Scientist: The target is TusD, a sulfurtransferase complex subunit from Alcanivorax, and the site spans parts of its helices, strands and loops. The binder is a nanobody.

The target sequence: MQFAILVNAAADSPAALTALLSCKALHAHPDHQLYRLFFYSDGIHLCHRHAWRGDGDNANAAQQWQQWVQESGIHAEVCVGAAQRRGIVAGDTGHTLADGFSLVGLGQWADAMINAQRVLQFG

The starting nanobody: QVQLQESGGGLVQAGGSLRLSCAASGRISSNYVFAWFRQTPGKEREFVAAIIWGDGNTLYADSVKGRLTISRGNAKNTVSLQMNVLKPDDTAVYYCAAGDLISGSGFAYWGQGTQVTVSS

The two are predicted to dock like this:
Amino acid sequence: MQFAILVNAAADSPAALTALLSCKALHAHPDHQLYRLFFYSDGIHLCHRHAWRGDGDNANAAQQWQQWVQESGIHAEVCVGAAQRRGIVAGDTGHTLADGFSLVGLGQWADAMINAQRVLQFG
Amino acid sequence: QVQLQESGGGLVQAGGSLRLSCAASGRISSNYVFAWFRQTPGKEREFVAAIIWGDGNTLYADSVKGRLTISRGNAKNTVSLQMNVLKPDDTAVYYCAAGDLISGSGFAYWGQGTQVTVSS
Repeated sequence: MQFAILVNAAADSPAALTALLSCKALHAHPDHQLYRLFFYSDGIHLCHRHAWRGDGDNANAAQQWQQWVQESGIHAEVCVGAAQRRGIVAGDTGHTLADGFSLVGLGQWADAMINAQRVLQFG
Repeated sequence: QVQLQESGGGLVQAGGSLRLSCAASGRISSNYVFAWFRQTPGKEREFVAAIIWGDGNTLYADSVKGRLTISRGNAKNTVSLQMNVLKPDDTAVYYCAAGDLISGSGFAYWGQGTQVTVSS
């Protein structure tokens, strides 16, 4: 079954880790496919290369997300407009987008709404 | 809540043109996507075209590229589907649909449909 995942969850919320665990499970499942993974709203902060861990003995959600995206090779898409409003950019100077993430428009998410068999939102 | 009402369907000769309209009532934000779907009896509903309300970006099914154009309509809160060079294969009930891109609910709102018939 093809899934599209919208991650709106703030980096310090439980939903950010729940979304990660769900994507890992879908990616590993023989009968399911992660068709599209899209970050928007407060989820944008998960994709910032300088996302800070200020507490606890657990890695924050942003570090875990970024590590998994790099290791898995999953296409992780980030809304360019929402990213820019939050200071996340790609480029030669001031690059703040984490490695493995791509800036895309809302058209990619609209495509997922049209073509995925299941659409899930975290956050 | 959003309510959708299609209009403009009818009978047209092959090679002809038709313009469908979808009037939306209720609150519409820049994050909404509007789409046209079509369905022939006994088949699954087929995506035709979509427009993102806030920035006007459009998406099209391969089967309609170059012939059908989705746009914001002239009237407030309307979406149009201009259909040119119509073929018998375009015969279907056309549905207007809408959803909030960021809610995760997909296309939550649907009109009742308008029949388009293309005679050879």

How should I read the results?

Colleague: Structures and outcomes alike are computed, not measured, with each effect reflecting how a prediction rates the interface. Numbering runs sequentially along each chain, without an antibody scheme. Every round modifies the running best, initially the starting nanobody, which has no reliable predicted placement on TusD.

Scientist: What happens with V33E in CDR1 and G99M in CDR3?

Colleague: Neither original residue has contacts we can assign. Computed binding goes down. The placement stays uncertain, so the contacts offer no explanation, and both replacements are dropped.

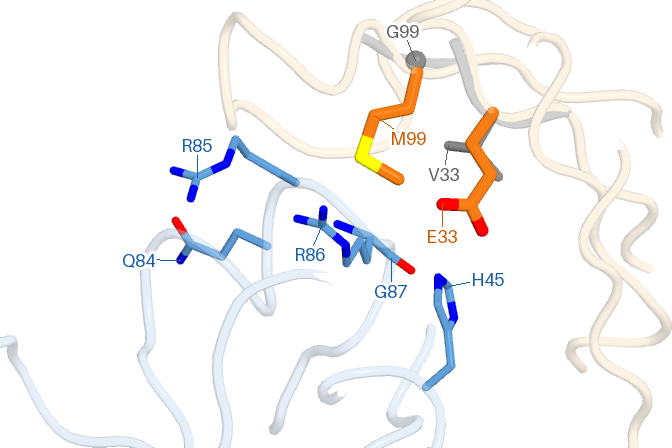
V33E and G99M near target His45, Gln84, Arg85 and Arg86, with the old binder laid onto the new pose, old side chains gray, new ones orange and target residues blue. Throughout, dashed lines are the polar contacts of just the one model drawn; the discussion ignores those that don't recur across predictions.

Scientist: And A50Y in CDR2 with G106Y in CDR3?

Colleague: Again the old residues have no dependable partners, and computed binding goes down. The added tyrosines bring no settled pose to interpret, and the starting sequence stays.

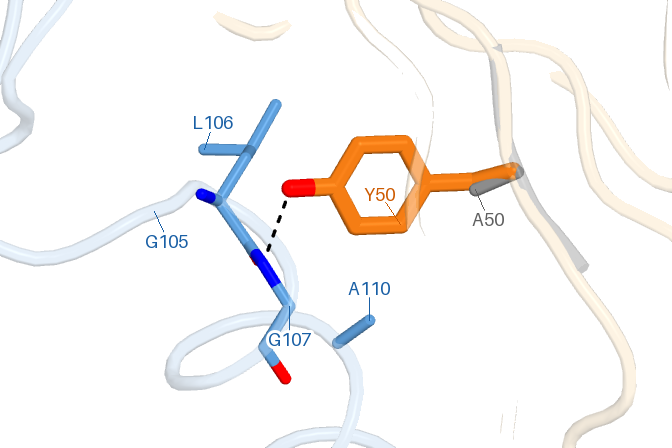
A50Y near target Gly105, Leu106, Gly107 and Ala110, with the old binder laid onto the new pose.

Scientist: What about I102F in CDR3, where the isoleucine's contacts are also unknown?

Colleague: Computed binding goes up, making this the running best. A defined pose appears, with Phe102 against target Leu6, Tyr40, Leu106 and Trp109, and its backbone hydrogen-bonded to target Gln121. The broad ring probably covers this aliphatic and aromatic patch better than isoleucine does.

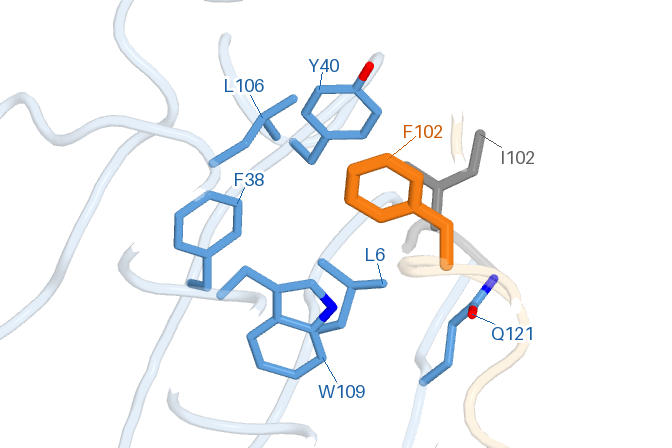
I102F among target Leu6, Phe38, Tyr40, Leu106, Trp109 and Gln121.

Scientist: Its neighbour Leu101 touches target Trp109, Ala110 and Met113, and its backbone hydrogen-bonds to that tryptophan. What does L101V do?

Colleague: It sends computed binding sharply down, and the nanobody can no longer be placed reliably. Valine is shorter and branches next to the backbone, so it may not reach the target helix. Leucine stays.

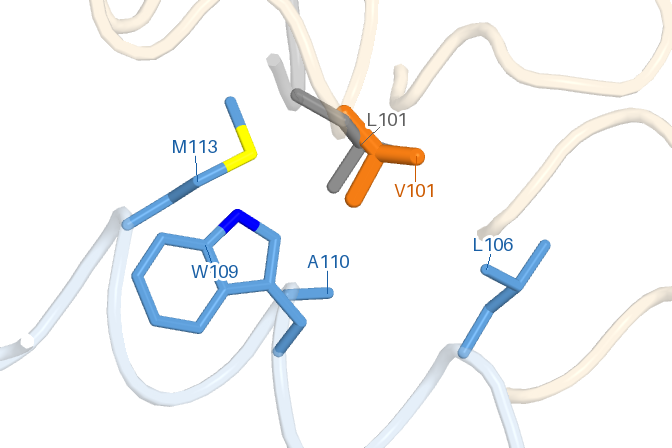
L101V beside target Leu106, Trp109, Ala110 and Met113.

Scientist: In CDR2, Leu59 rests against target Ala110 and Asp111. How does L59F fare?

Colleague: Computed binding goes down, and the pose becomes uncertain. A rigid ring may be too bulky against this stretch of the target, so the replacement is dropped.

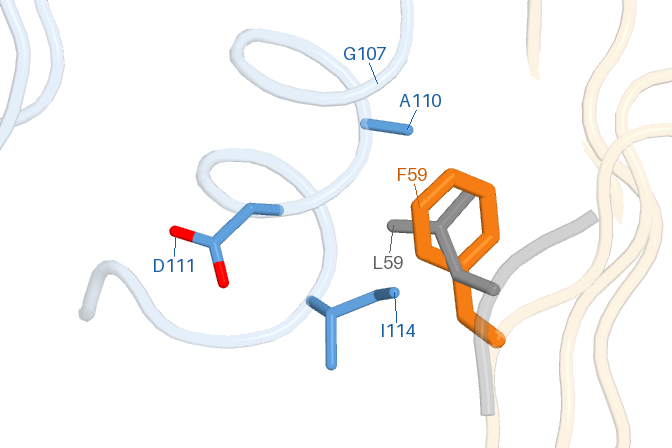
L59F near target Gly107, Ala110, Asp111 and Ile114.

Scientist: Take F102M with F107Y. Binder Phe102 occupies the patch around target Leu6, while Phe107, also in CDR3, meets target Met113 and Ile114.

Colleague: Computed binding goes far down, with no trustworthy pose. Losing one ring or adding a polar hydroxyl to the other could disturb nonpolar packing, but the pair cannot tell us which matters. Both phenylalanines stay.

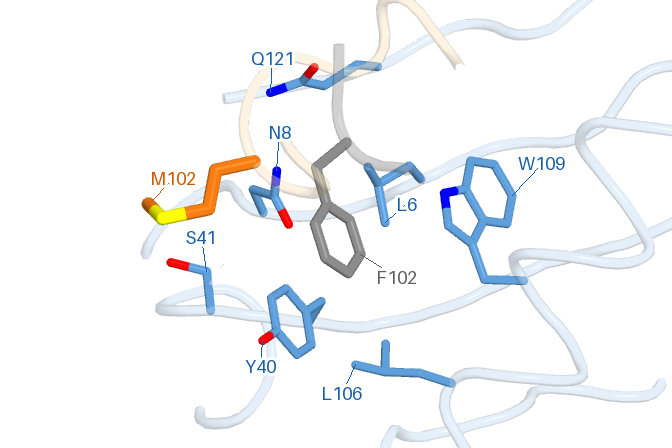
F102M near target Leu6, Tyr40, Leu106, Trp109 and Gln121.

Scientist: What about L101M, changing the leucine that lies along target Trp109, Ala110 and Met113?

Colleague: Computed binding goes up, and Met101 joins the running best. It keeps the backbone hydrogen bond and packing with target Trp109, and trades the other contacts for target Leu106. Its long, unbranched side chain plausibly settles where leucine fits less well and valine falls short.

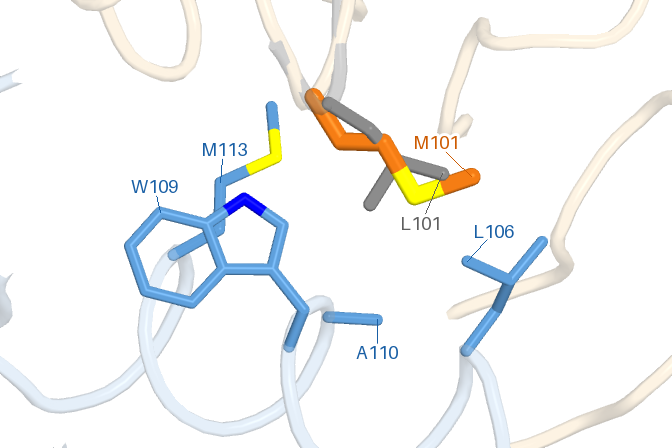
L101M beside target Leu106, Trp109, Ala110 and Met113.

Scientist: This round pairs G99D with F102L. Binder Gly99 only grazes target Met113, and binder Phe102 still has its ring contacts and backbone hydrogen bond.

Colleague: Computed binding goes down steeply, so neither is kept. Leu102 retains only target Leu6 and Tyr40. Binder Asp99 and Met101 now contact target Met113, while binder Leu59 loses target Asp111. Reduced packing and a charge against a nonpolar side chain could both contribute.

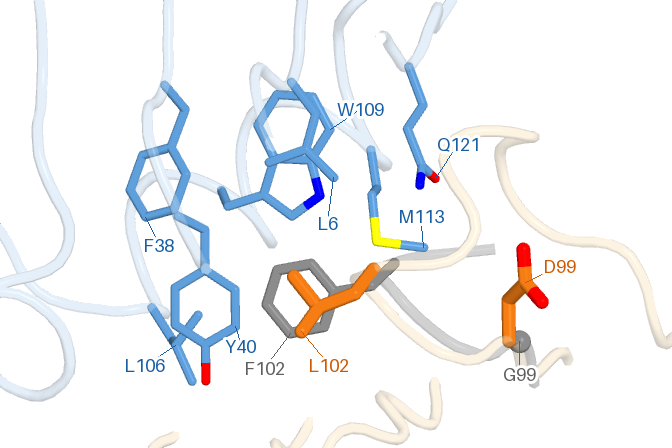
F102L and G99D with target Leu6, Tyr40, Leu106, Trp109, Met113 and Gln121.

Scientist: And F102Y with G106A? That alters the same ring, plus another binder glycine that just brushes target Met113.

Colleague: Computed binding goes a long way down, and the placement becomes unreliable. The hydroxyl may lack a partner, or the loop may need glycine's flexibility. The running best is unchanged.

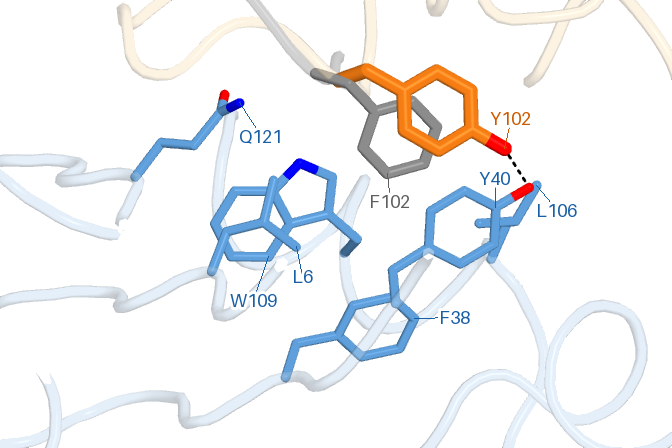
F102Y among target Leu6, Phe38, Tyr40, Leu106, Trp109 and Gln121.

Scientist: What does F102V do alone, replacing the ring that touches target Leu6, Tyr40, Leu106 and Trp109?

Colleague: It takes computed binding down. Val102 keeps the backbone hydrogen bond to target Gln121 but packs only against Tyr40, and binder Leu59 loses target Asp111. In this pose valine seems too small for the patch, so phenylalanine stays.

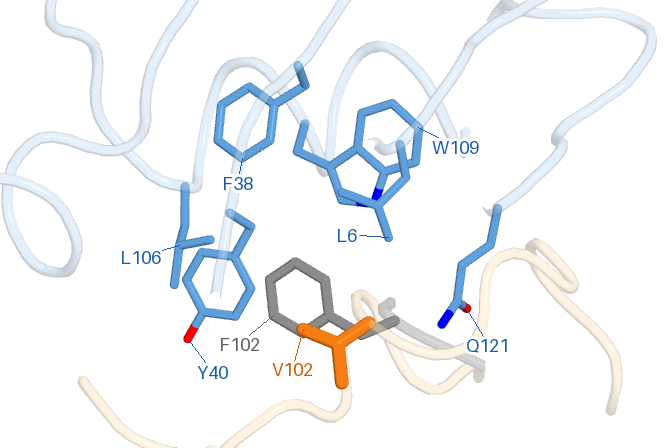
F102V among target Leu6, Phe38, Tyr40, Leu106, Trp109 and Gln121.

Scientist: How about G99S with F107V? The glycine skims target Met113, and the phenylalanine covers target Met113 and Ile114.

Colleague: Computed binding goes down heavily, leaving no dependable pose. Valine may cover too little of that helix, although the serine could share the blame. Neither carries forward.

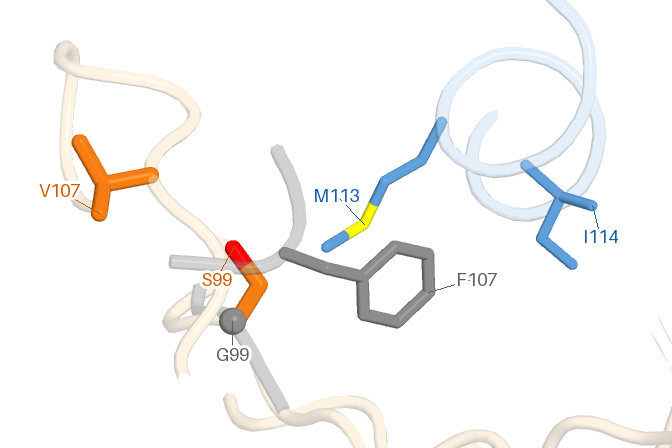
F107V and G99S near target Met113 and Ile114, with the variant laid onto the earlier design's pose.

Scientist: What happens with L59S, at the leucine against target Ala110 and Asp111?

Colleague: Computed binding goes far down. Ser59 finds no lasting partner, and binder Phe102 loses its backbone hydrogen bond to target Gln121. Removing the leucine's packing with nothing in return probably loosens the wider interface. The running best holds.

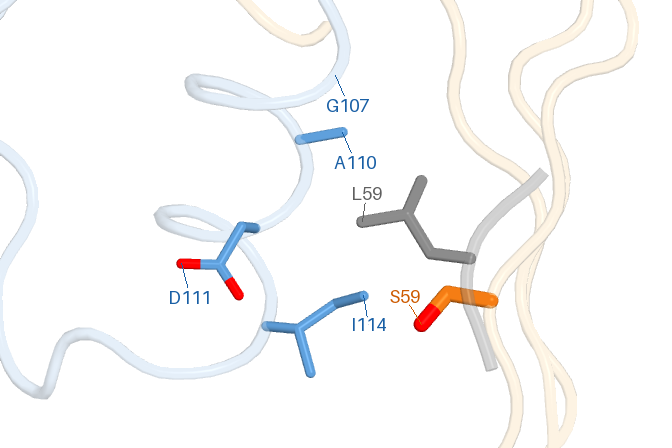
L59S near target Gly107, Ala110, Asp111 and Ile114.

Scientist: Consider V33Y with F107L. Both old residues touch target Met113, and the phenylalanine also reaches target Ile114.

Colleague: Down goes computed binding, by a wide margin, and the pose is unresolved. Tyrosine might crowd the helix, or leucine might substitute poorly for the ring. Both are discarded.

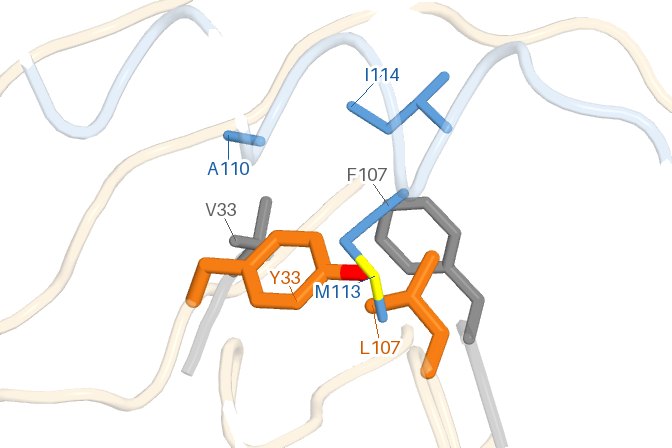
V33Y and F107L beside target Ala110, Met113 and Ile114.

Scientist: And M101L with F102D? Both old residues contact target Leu106 and Trp109, with the ring extending to target Leu6 and Tyr40.

Colleague: Computed binding goes sharply down, with no clear placement, and neither is kept. The pair undoes an earlier gain and puts a charge at a largely nonpolar patch, where stripping water from aspartate is likely costly.

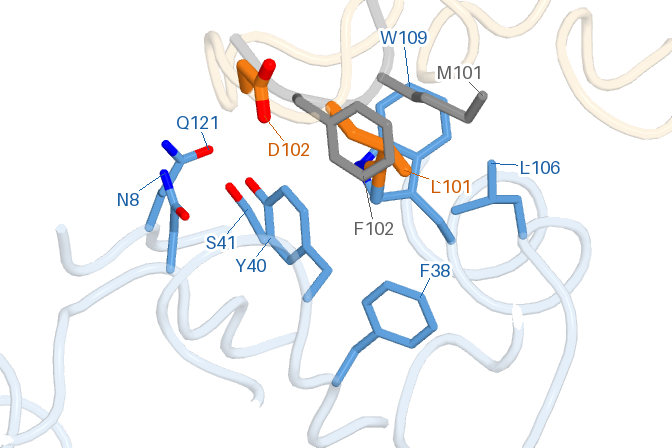
F102D and M101L near target Phe38, Tyr40, Leu106, Trp109 and Gln121.

Scientist: What about V33M with L59S? The valine touches target Met113, and the leucine target Ala110 and Asp111.

Colleague: Computed binding goes up greatly, and both enter the running best. The pose shifts. Met33 spans target Leu106, Trp109, Ala110 and Met113, while Ser59 sits against target Gly105 and Leu106, hydrogen-bonding to the latter's backbone.

In the nanobody framework, Phe37 picks up target Ile114, and Phe47 moves from that residue to target Gly107 and Ala110. Binder Ile52 loses target Ala110, and binder Phe102 loses target Trp109. Since L59S alone is harmful, methionine probably favors a placement where serine is useful, though V33M is not tested alone.

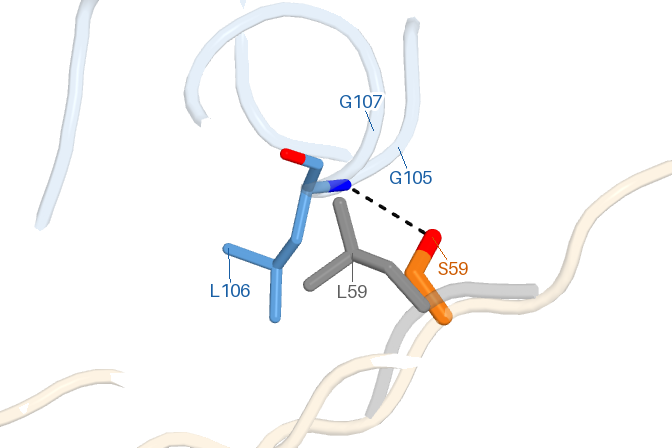
L59S near target Gly105, Leu106 and Gly107, with the old binder laid onto the new pose.

Scientist: How does G99L with F107K fare? The glycine still hardly meets target Met113, and the ring now lies on target Ala110, Met113 and Ile114.

Colleague: Computed binding goes down steeply, so both are dropped. Leu99 contacts target Met113 and binder Trp110 reaches target Ile114, but Lys107 has no stable partner. Binder Met33 loses target Met113, and binder Met101 its hydrogen bond to target Trp109. Lysine likely suits this nonpolar surface poorly, and leucine may displace its neighbours.

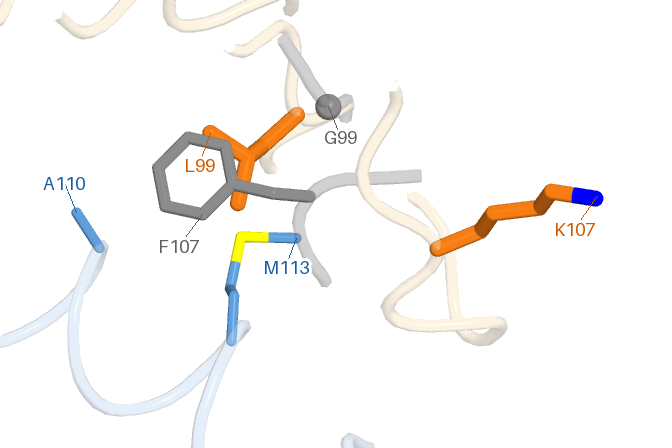
F107K and G99L near target Ala110 and Met113, with the old binder laid onto the new pose.

Scientist: What does M33I do to the methionine spanning target Leu106, Trp109, Ala110 and Met113?

Colleague: Computed binding goes far down. Ile33 reaches only target Met113, and a new contact between binder Ile52 and target Tyr40 does not compensate. Being hydrophobic is apparently insufficient here without methionine's reach and flexibility. Methionine stays.

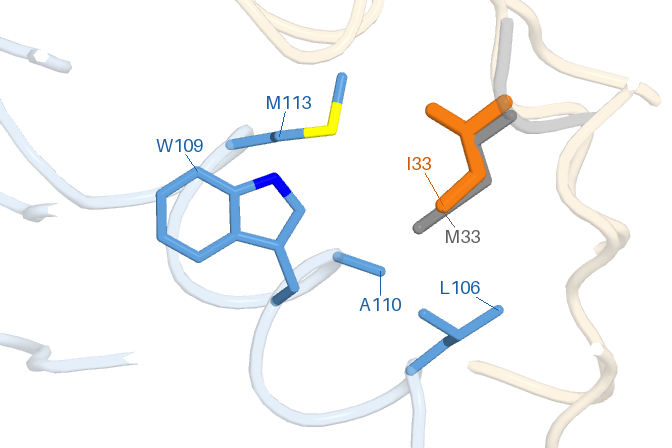
M33I beside target Leu106, Trp109, Ala110 and Met113.

Scientist: And F102V with S105D? Binder Phe102 now touches target Leu6 and Gln121, while Ser105 in CDR3 has no persistent contact.

Colleague: Computed binding goes up, and both are kept. Val102 holds the same partners, and Asp105 makes no steady contact, so the contacts do not explain the gain, and neither replacement can take sole credit. The shifted pose may let valine suffice where earlier it could not.

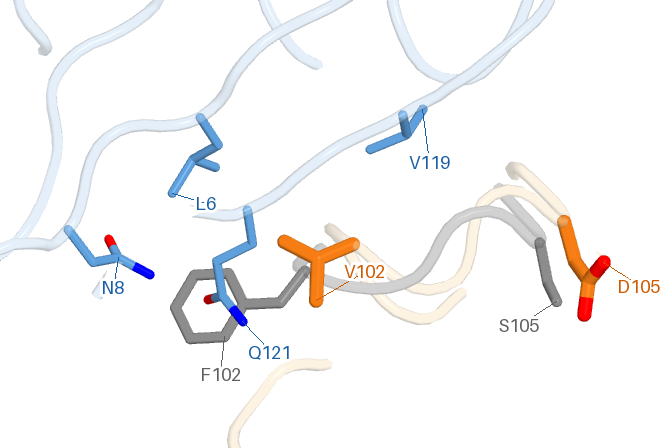
F102V and S105D with target Leu6, Asn8, Val119 and Gln121.

Scientist: Which design comes out best overall?

Colleague: That one, carrying V33M, L59S, L101M, I102V and S105D relative to the start. Computed binding is far higher, and the predicted interface is confident.

Its sequence: QVQLQESGGGLVQAGGSLRLSCAASGRISSNYMFAWFRQTPGKEREFVAAIIWGDGNTSYADSVKGRLTISRGNAKNTVSLQMNVLKPDDTAVYYCAAGDMVSGDGFAYWGQGTQVTVSS

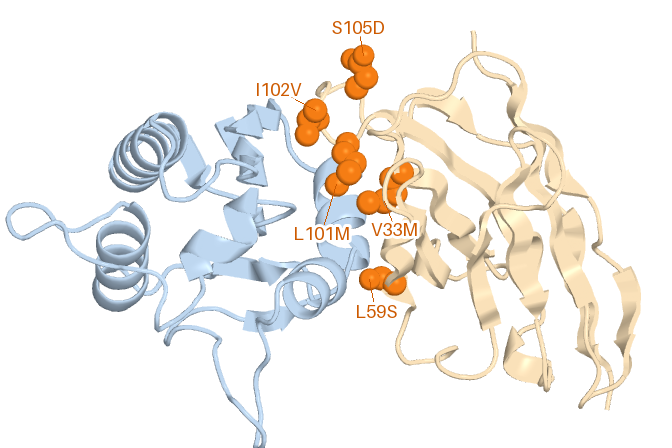
The whole final complex, with the target pale blue, the binder pale orange and side chains that differ from the start as orange spheres.

Scientist: So what does this target want from a binder?

Colleague: The predictions favor nonpolar coverage of the target's helical face at Leu106, Trp109, Ala110, Met113 and Ile114. On the binder, that means flexible methionines at 33 and 101 and phenylalanine at 107, supported by Phe37, Phe47, Ala50 and Ile52. The case for binder Phe107 is less direct, since it is only replaced in pairs.

Modelled hydrogen bonds complete the fit: binder Ser59 to the backbone of target Leu106, the backbone of binder Met101 to target Trp109, and the untested binder Asp55 and Asn57 to target Tyr40. Binder positions 59 and 102 depend on context, with leucine and phenylalanine favored in the earlier pose, and serine and valine serving in the final design.

The predictions disfavor shorter, branched replacements for those methionines, a ring at binder position 59, and pairs that put charge at 102 or 107. Every pair that enlarges binder Gly99 or Gly106 also lowers computed binding, so keeping those glycines is the cautious choice.